# Binding around a loop phenylalanine: a nanobody against a phage family protein

A phenylalanine sits in a loop of our target, a phage family protein, and side chains from a 120-residue nanobody gather around its ring. The site also takes in a target strand rich in aromatic residues and a helix bearing a glutamate. All structures and effects on binding here are computed predictions, not measurements.

The target sequence: MNMATQSAARGDDETIEQEIQRKGKTAPRITPADIEAAVRSEWYFTAGEGVAGATGAFPFDGHPGSPLSLLTFCVLVLRNGFTVTGESACASPENFDAEIGRKIARQNAIAKIWPLEGYMLKQRLHDAA

The starting nanobody: DVQLVESGGGLVQPGGSLRLSCAASGFTSGIYLMGWFRQAPGKEREFIGSIPVRTGKIFYAVSEKGRFTISRDNSKNTLYLQMNSLRPEDTAVYYCAALVLRDNRFKTYWGQGTLVTVSS

Co-folded model of the target and the binder:
Amino acid sequence: MNMATQSAARGDDETIEQEIQRKGKTAPRITPADIEAAVRSEWYFTAGEGVAGATGAFPFDGHPGSPLSLLTFCVLVLRNGFTVTGESACASPENFDAEIGRKIARQNAIAKIWPLEGYMLKQRLHDAA
Amino acid sequence: DVQLVESGGGLVQPGGSLRLSCAASGFTSGIYLMGWFRQAPGKEREFIGSIPVRTGKIFYAVSEKGRFTISRDNSKNTLYLQMNSLRPEDTAVYYCAALVLRDNRFKTYWGQGTLVTVSS
């Protein structure tokens, strides 16, 4: 059982965006497109792969089905150089899927960008007033 | 993709020697690290040693105490494991692994394994 699909709260961003556009609520705001535009690069590894890359040695707990192979990291580098991370951990080895783990880890990293971009927009609007 | 194919396994007498090979093909320019593992029946897969491509500085698991030697032929993308003074407890399936970076993600590739049987 995958017990680690936490913090996927922003999975419906595109549906909300469509409703905002339909209702004409388009004064200055941060959109999903703005969030994607803020990302310069994205990087992925499991905990086991990170340890192996850093040390030159494959860790005991990093083989398939072991704990380090079930934890996926995403690192997003933003265009201004700031970084955010997201994680996905799979409790049951049988439920592990590398592509799903990467997608969830990315969603969790993206969730951290929204408040940053919103704060920056508010500051810009304040400064222009 | 990277494909890894091990070869050189077989039946050997105690005290004998074997050399295992792991040929890498496909996207080999992204290989960061290659290594050997083994798995005896009913046991967890055990790390033997590894070689980072950039530095070539070999790392051995403490338990191997100089009986096993890892080397790599860069021109052929082939990893080797020389095993000397073999014992019945070295009987296992031997696996090659490669850590690859491509498209900003790490991925670990495994060979299908080659069986080594040390018969007493």

Numbering runs sequentially along each chain, with no antibody scheme. Each trial mutates the template, meaning the best binder so far.

## CDR3 along the target's strand and helix

Imagine a binder that differs from the template only by p.Phe106Tyr. How does its affinity compare? It is predicted to be lower. In CDR3, Phe106 forms a backbone hydrogen bond with target Tyr44 and rests against Phe45 and Glu49. Tyrosine adds just a hydroxyl, yet the variant cannot be placed reliably, suggesting little tolerance for extra length or polarity. Phe106 stays.

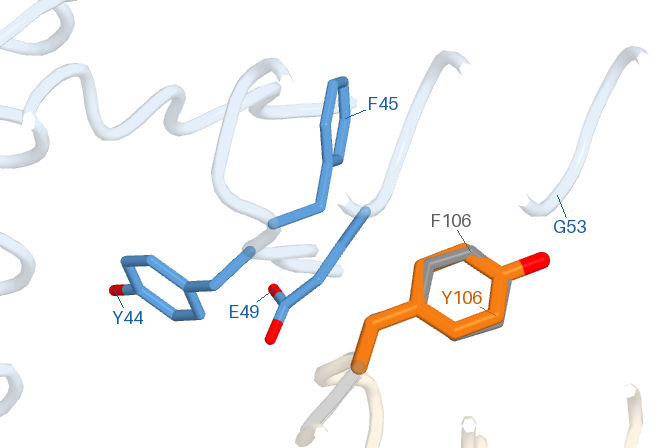
The p.Phe106Tyr site, with the old side chain gray, the new one orange, and target Tyr44, Phe45 and Glu49 blue. Each close-up shows one of several predicted models, with close polar atoms joined by dashes; the text counts only contacts that most of the models share.

Is it true that p.Leu33Met with p.Asn104Leu leaves binding unaffected? No, predicted binding drops sharply. Leu33 in CDR1 touches target Ala52, Gly56 and Phe58, the loop phenylalanine. Binder Asn104 hydrogen-bonds to the backbone of target Glu42, lies against Trp43 and pairs backbones with Tyr44. A leucine side chain cannot hydrogen-bond, but with an uncertain pose and two mutations, we cannot divide the blame. Neither is kept.

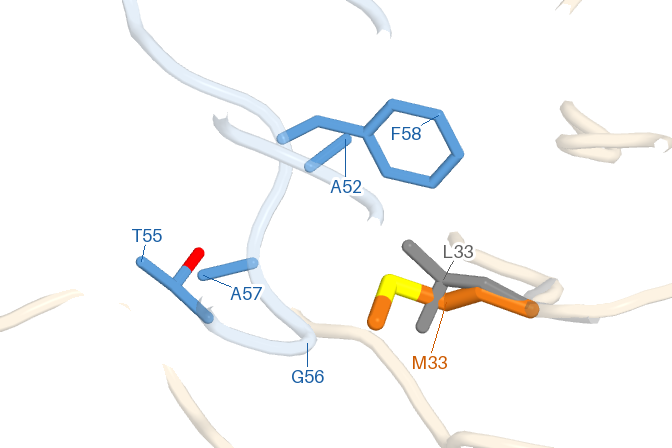
The p.Leu33Met mutation, overlaid on the template's pose, near target Ala52, Gly56 and Phe58.

How does p.Asn104His alone change affinity? It probably lowers it, so the template stands. No dependable pose emerges. Histidine is polar too, but its larger ring may be unable to reproduce asparagine's hydrogen bond to the backbone of target Glu42.

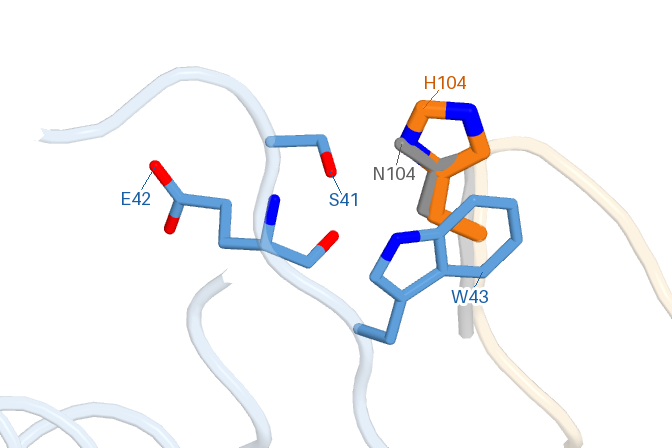
The p.Asn104His mutation beside target Ser41, Glu42 and Trp43.

Suppose we combine p.Leu101His and p.Phe106Tyr. Where does affinity land? Far below the template's, by prediction. Binder Leu101 offers a nonpolar surface to target Trp43, and the variant's own contacts are too uncertain to read. Since the tyrosine alone costs less, the more polar histidine plausibly adds to the loss. Both are set aside.

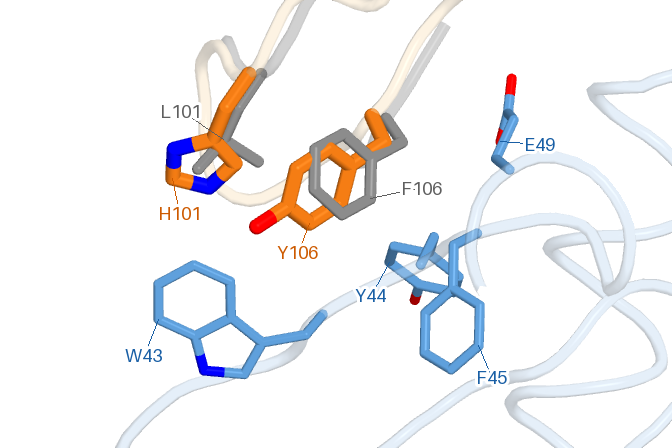
The p.Leu101His and p.Phe106Tyr mutations with target Trp43, Tyr44, Phe45 and Glu49.

Can we make p.Ala98Met and p.Leu99Asn without affecting binding? No, modelled binding falls steeply, and we keep neither. In CDR3, Ala98 only grazes target Phe58, while Leu99 nestles against target Glu49, Ala52 and Phe58. The variant finds no convincing pose. An amide may suit that largely nonpolar niche poorly, or methionine may crowd its surroundings.

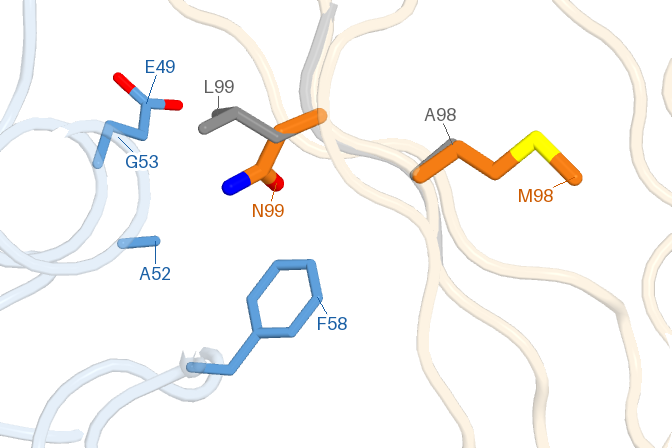
The p.Ala98Met and p.Leu99Asn mutations, overlaid on the template's pose, near target Glu49, Ala52 and Phe58.

## CDR3 opposite target Tyr44 and Arg102

What does p.Arg105Ile do to affinity? It probably raises it a great deal. Binder Arg105 lies against target Tyr44 and Arg102, bringing two positive charges together. Isoleucine touches the same residues without a charge, so relief of repulsion is the likely explanation, even though binder Lys107 now sits near target Arg102. This variant becomes the template.

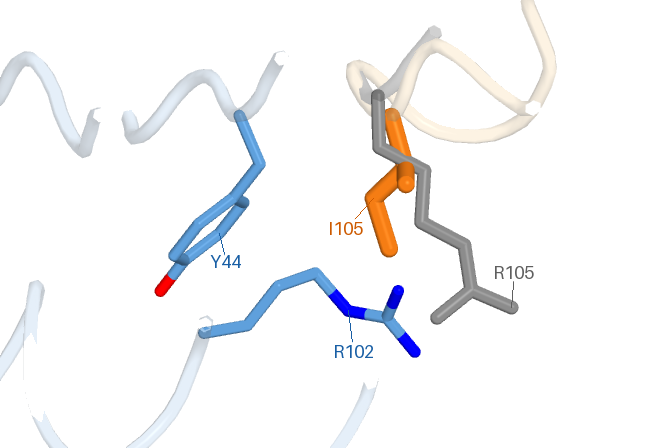
The p.Arg105Ile mutation facing target Tyr44 and Arg102.

Picture this template with p.Phe106Leu and p.Lys107Ser. How does affinity compare? It is predicted to be higher. Leucine preserves the backbone bond to target Tyr44 and the packing against Phe45 and Glu49. Serine removes the positive charge near target Arg102 and just brushes Glu49, while binder Glu44 gains packing against target His63. Reduced repulsion may again be responsible, though neither mutation is tested alone. Both carry forward.

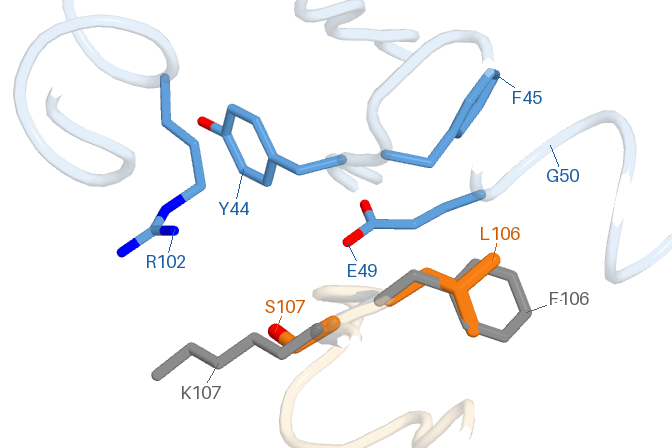
The p.Phe106Leu and p.Lys107Ser mutations among target Tyr44, Phe45, Glu49 and Arg102.

## Around the target's helix and Phe58 loop

Is it true that p.Pro52Arg leaves binding unaffected? Yes, predicted binding is essentially the same. Pro52 in CDR2 hardly reaches target Gly56, whereas arginine hydrogen-bonds to the backbone of target Gly53. Meanwhile, binder Phe59 shifts from target Ala57 to Thr55. The new bond may only repay the cost of ordering a flexible side chain. Proline stays.

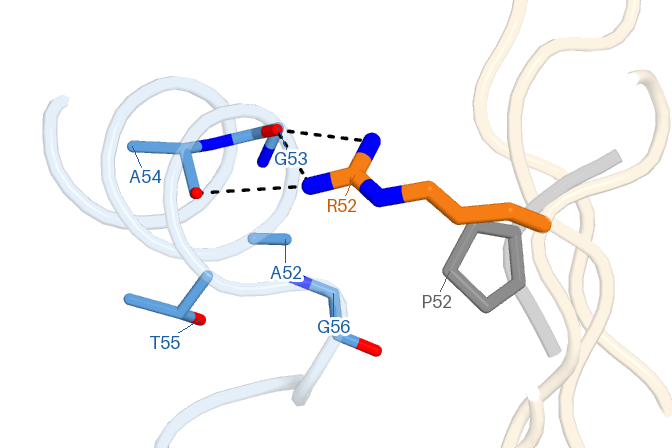
The p.Pro52Arg mutation near target Gly53, Thr55 and Gly56.

How does p.Leu99Met change affinity? It probably lowers it. In this template, Leu99 touches target Glu49 and Ala52, and methionine reaches Phe58 as well. Binder Tyr32 gains packing and a hydrogen bond at target Gly53, but binder Glu44 loses its hold on target His63. Perhaps the longer side chain shifts how the nanobody sits, so that new contacts come at a price elsewhere. We retain leucine.

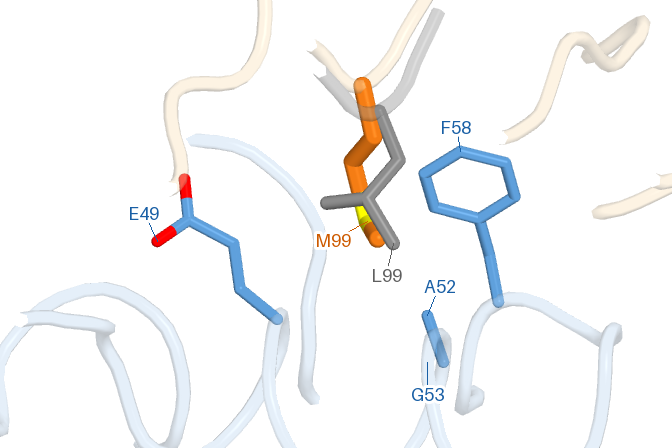
The p.Leu99Met mutation with target Glu49, Ala52, Gly53 and Phe58.

Imagine the template carrying p.Leu33Ser and p.Leu99Trp. How does its affinity compare? The computed affinity is much lower. Both binder leucines touch target Ala52, and Leu33 also meets target Gly56 and Phe58. Without a trustworthy pose, we can only infer that serine leaves a gap, tryptophan overfills its space, or both. The leucines remain.

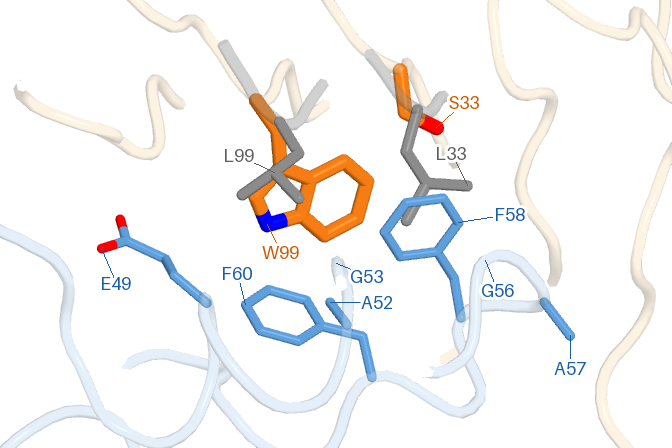
The p.Leu33Ser and p.Leu99Trp mutations around target Glu49, Ala52, Gly56 and Phe58.

Does binding stay level with p.Gly35Asp and p.Thr108Ile? No, it is predicted to drop heavily. Gly35 in CDR1 scarcely meets target Phe58; aspartate presses against it and bonds to its backbone. In CDR3, isoleucine keeps the backbone bond to target Glu49 and touches Glu49 and Phe58, but loses threonine's side-chain hydrogen bond to that glutamate. Binder Phe47 and Ser50 come away from target Phe58, and the hydrogen bond to target His63 disappears. Added bulk may be displacing the ring. Neither mutation is kept.

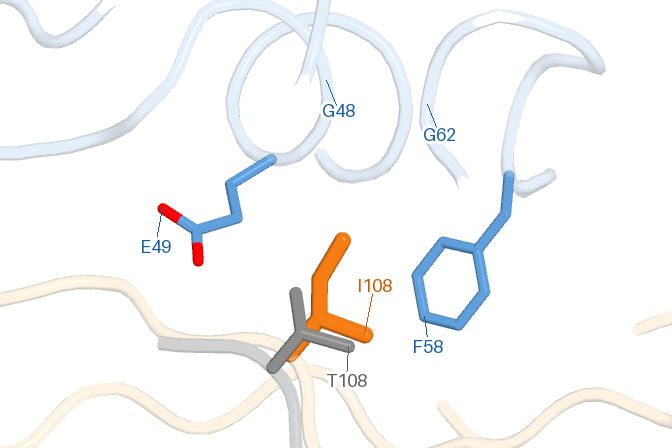
The p.Thr108Ile mutation beside target Glu49 and Phe58.

What does p.Leu33Phe do to affinity? It probably lowers it greatly. The new ring keeps leucine's contacts with target Ala52, Gly56 and Phe58 and adds Gly53, while binder Glu44 loses its hydrogen bond to target His63. Crowding is possible, but these contacts do not fully explain so large a loss. Leu33 stays in the binder.

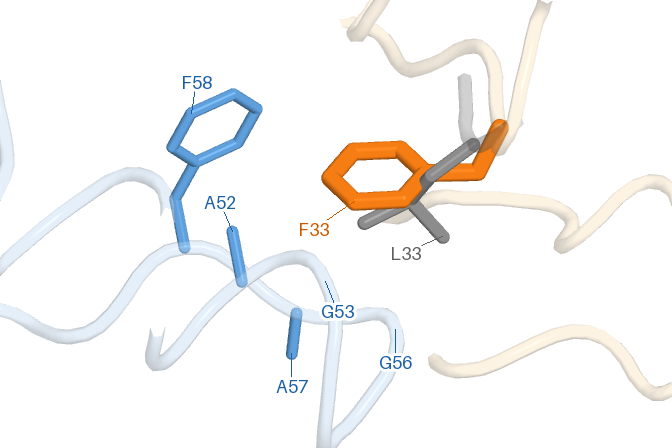
The p.Leu33Phe mutation among target Ala52, Gly53, Gly56 and Phe58.

## Across the strand and loop contacts

Consider a variant with p.Gly35Leu and p.Ile105Asp. Where does its affinity stand? Far below the template's, the prediction says. Aspartate forms a salt bridge with target Arg102 but gives up isoleucine's packing against Tyr44. Leucine reaches target Phe58, while binder Leu33 and Ser50 lose touch with it. Either disturbance could outweigh the charge pairing, and the template is unchanged.

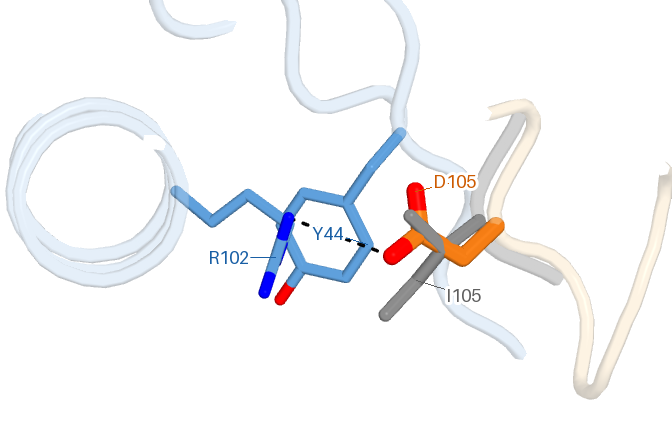
The p.Ile105Asp mutation facing target Tyr44 and Arg102.

Is binding indifferent to p.Leu101Phe with p.Asn104Ser? No, it is expected to drop. Binder Leu101 has no consistent contact in this template, whereas phenylalanine leans on target Trp43. Serine reproduces asparagine's contacts with target Glu42, Trp43 and Tyr44. The visible loss is the hydrogen bond from binder Glu44 to target His63, and the local contacts offer no clear cause. We keep neither mutation.

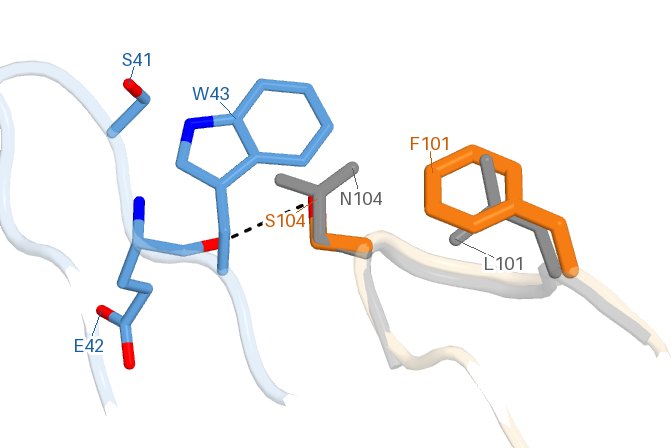
The p.Leu101Phe and p.Asn104Ser mutations beside target Ser41, Glu42 and Trp43.

How do p.Phe59Val and p.Leu99Phe change affinity? They probably reduce it severely, so the template holds. Phe59 in CDR2 covers target Ala57, and binder Leu99 fits against target Glu49 and Ala52. The variant's placement is uncertain; valine may fall short of its partner, or phenylalanine may be too broad beside the helix.

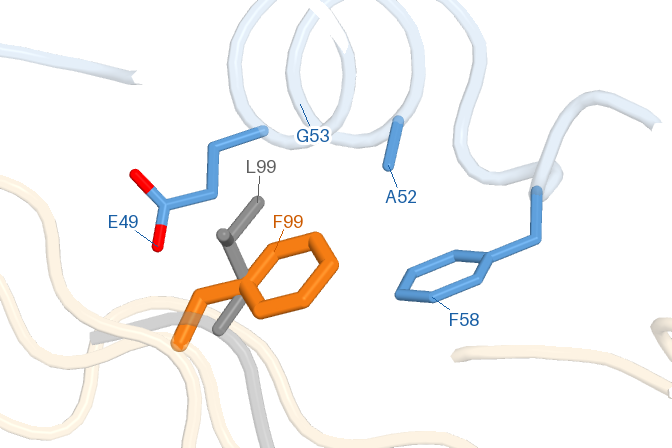
The p.Leu99Phe mutation near target Glu49, Ala52 and Phe58.

Imagine p.Thr108Asn as the only difference. How does affinity compare? It is modelled as lower. Like isoleucine here, asparagine keeps the backbone bond to target Glu49 and touches Glu49 and Phe58, but loses the side-chain hydrogen bond. Binder Glu44 also parts from target His63. Polarity alone seems insufficient, and the placement of threonine's hydroxyl may be what counts. Threonine stays.

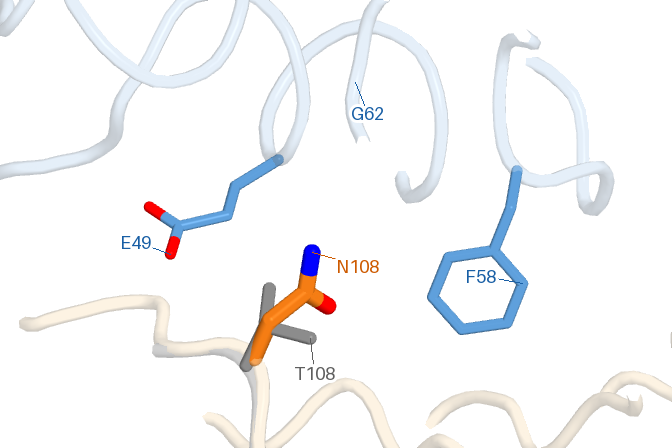
The p.Thr108Asn mutation with target Glu49, Phe58 and Gly62.

Is it true that p.Ile105Trp and p.Leu106Tyr leave binding unaffected? No, predicted binding falls a long way. Together, binder Ile105 and Leu106 engage target Tyr44, Phe45, Glu49 and Arg102. Their replacements yield no reliable pose, perhaps because large rings disrupt the pairing of backbones. That fits the earlier tyrosine result, although tryptophan's share is unknown. Neither is adopted.

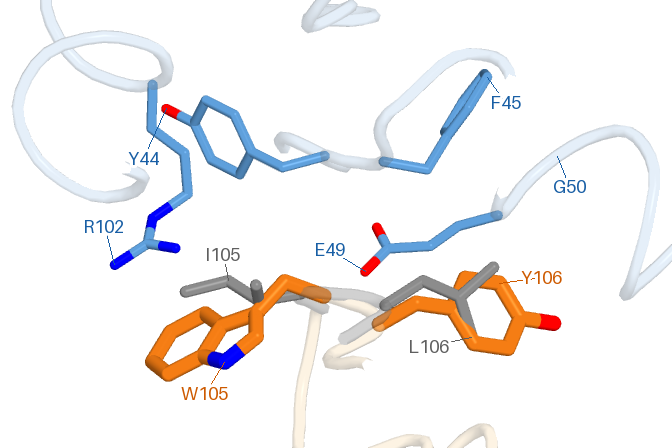
The p.Ile105Trp and p.Leu106Tyr mutations among target Tyr44, Phe45, Glu49 and Arg102.

## The whole interface

The best design of the series carries p.Arg105Ile, p.Phe106Leu and p.Lys107Ser. It ranks far above the start in predicted binding, with moderate confidence in its modelled interface.

Its sequence: DVQLVESGGGLVQPGGSLRLSCAASGFTSGIYLMGWFRQAPGKEREFIGSIPVRTGKIFYAVSEKGRFTISRDNSKNTLYLQMNSLRPEDTAVYYCAALVLRDNILSTYWGQGTLVTVSS

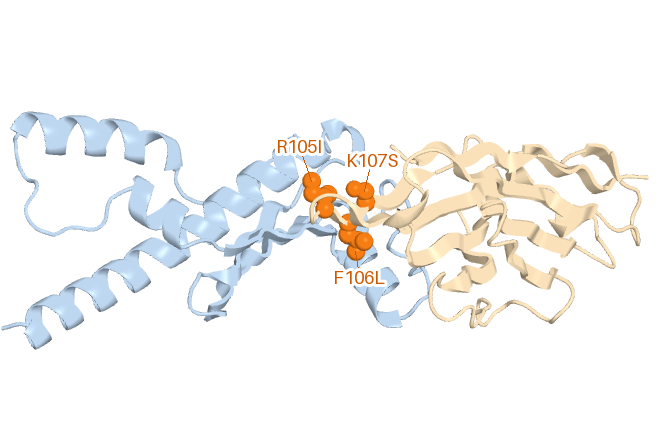
The final complex, with the target pale blue, the binder pale orange, and side chains that differ from the start as orange spheres.

So what does this target want? Along its strand, the predictions favor a CDR3 that pairs backbones with target Tyr44, using asparagine at binder position 104 and moderately sized hydrophobic residues at 105 and 106. They favor keeping positive charge away from target Arg102, most clearly at binder position 105 and possibly at 107.

Around the helix and loop, they favor leucines at binder positions 33 and 99, and threonine at 108 to hydrogen-bond with target Glu49. Binder Phe37, Phe47 and Ser50 cradle target Phe58, and glycine at binder position 35 appears to leave it room, although that evidence comes from paired mutations. Binder Phe59 covers target Ala57, while framework residues Glu44, Arg45 and Trp110 engage target His63 and Pro64.

The predictions argue against tyrosine at binder position 106, histidine at 104, and longer or bulkier side chains at 33, 35 and 99. They also favor checking the whole interface whenever a contact is added, since several lower-ranked variants gain one locally while losing the framework's hydrogen bond to target His63.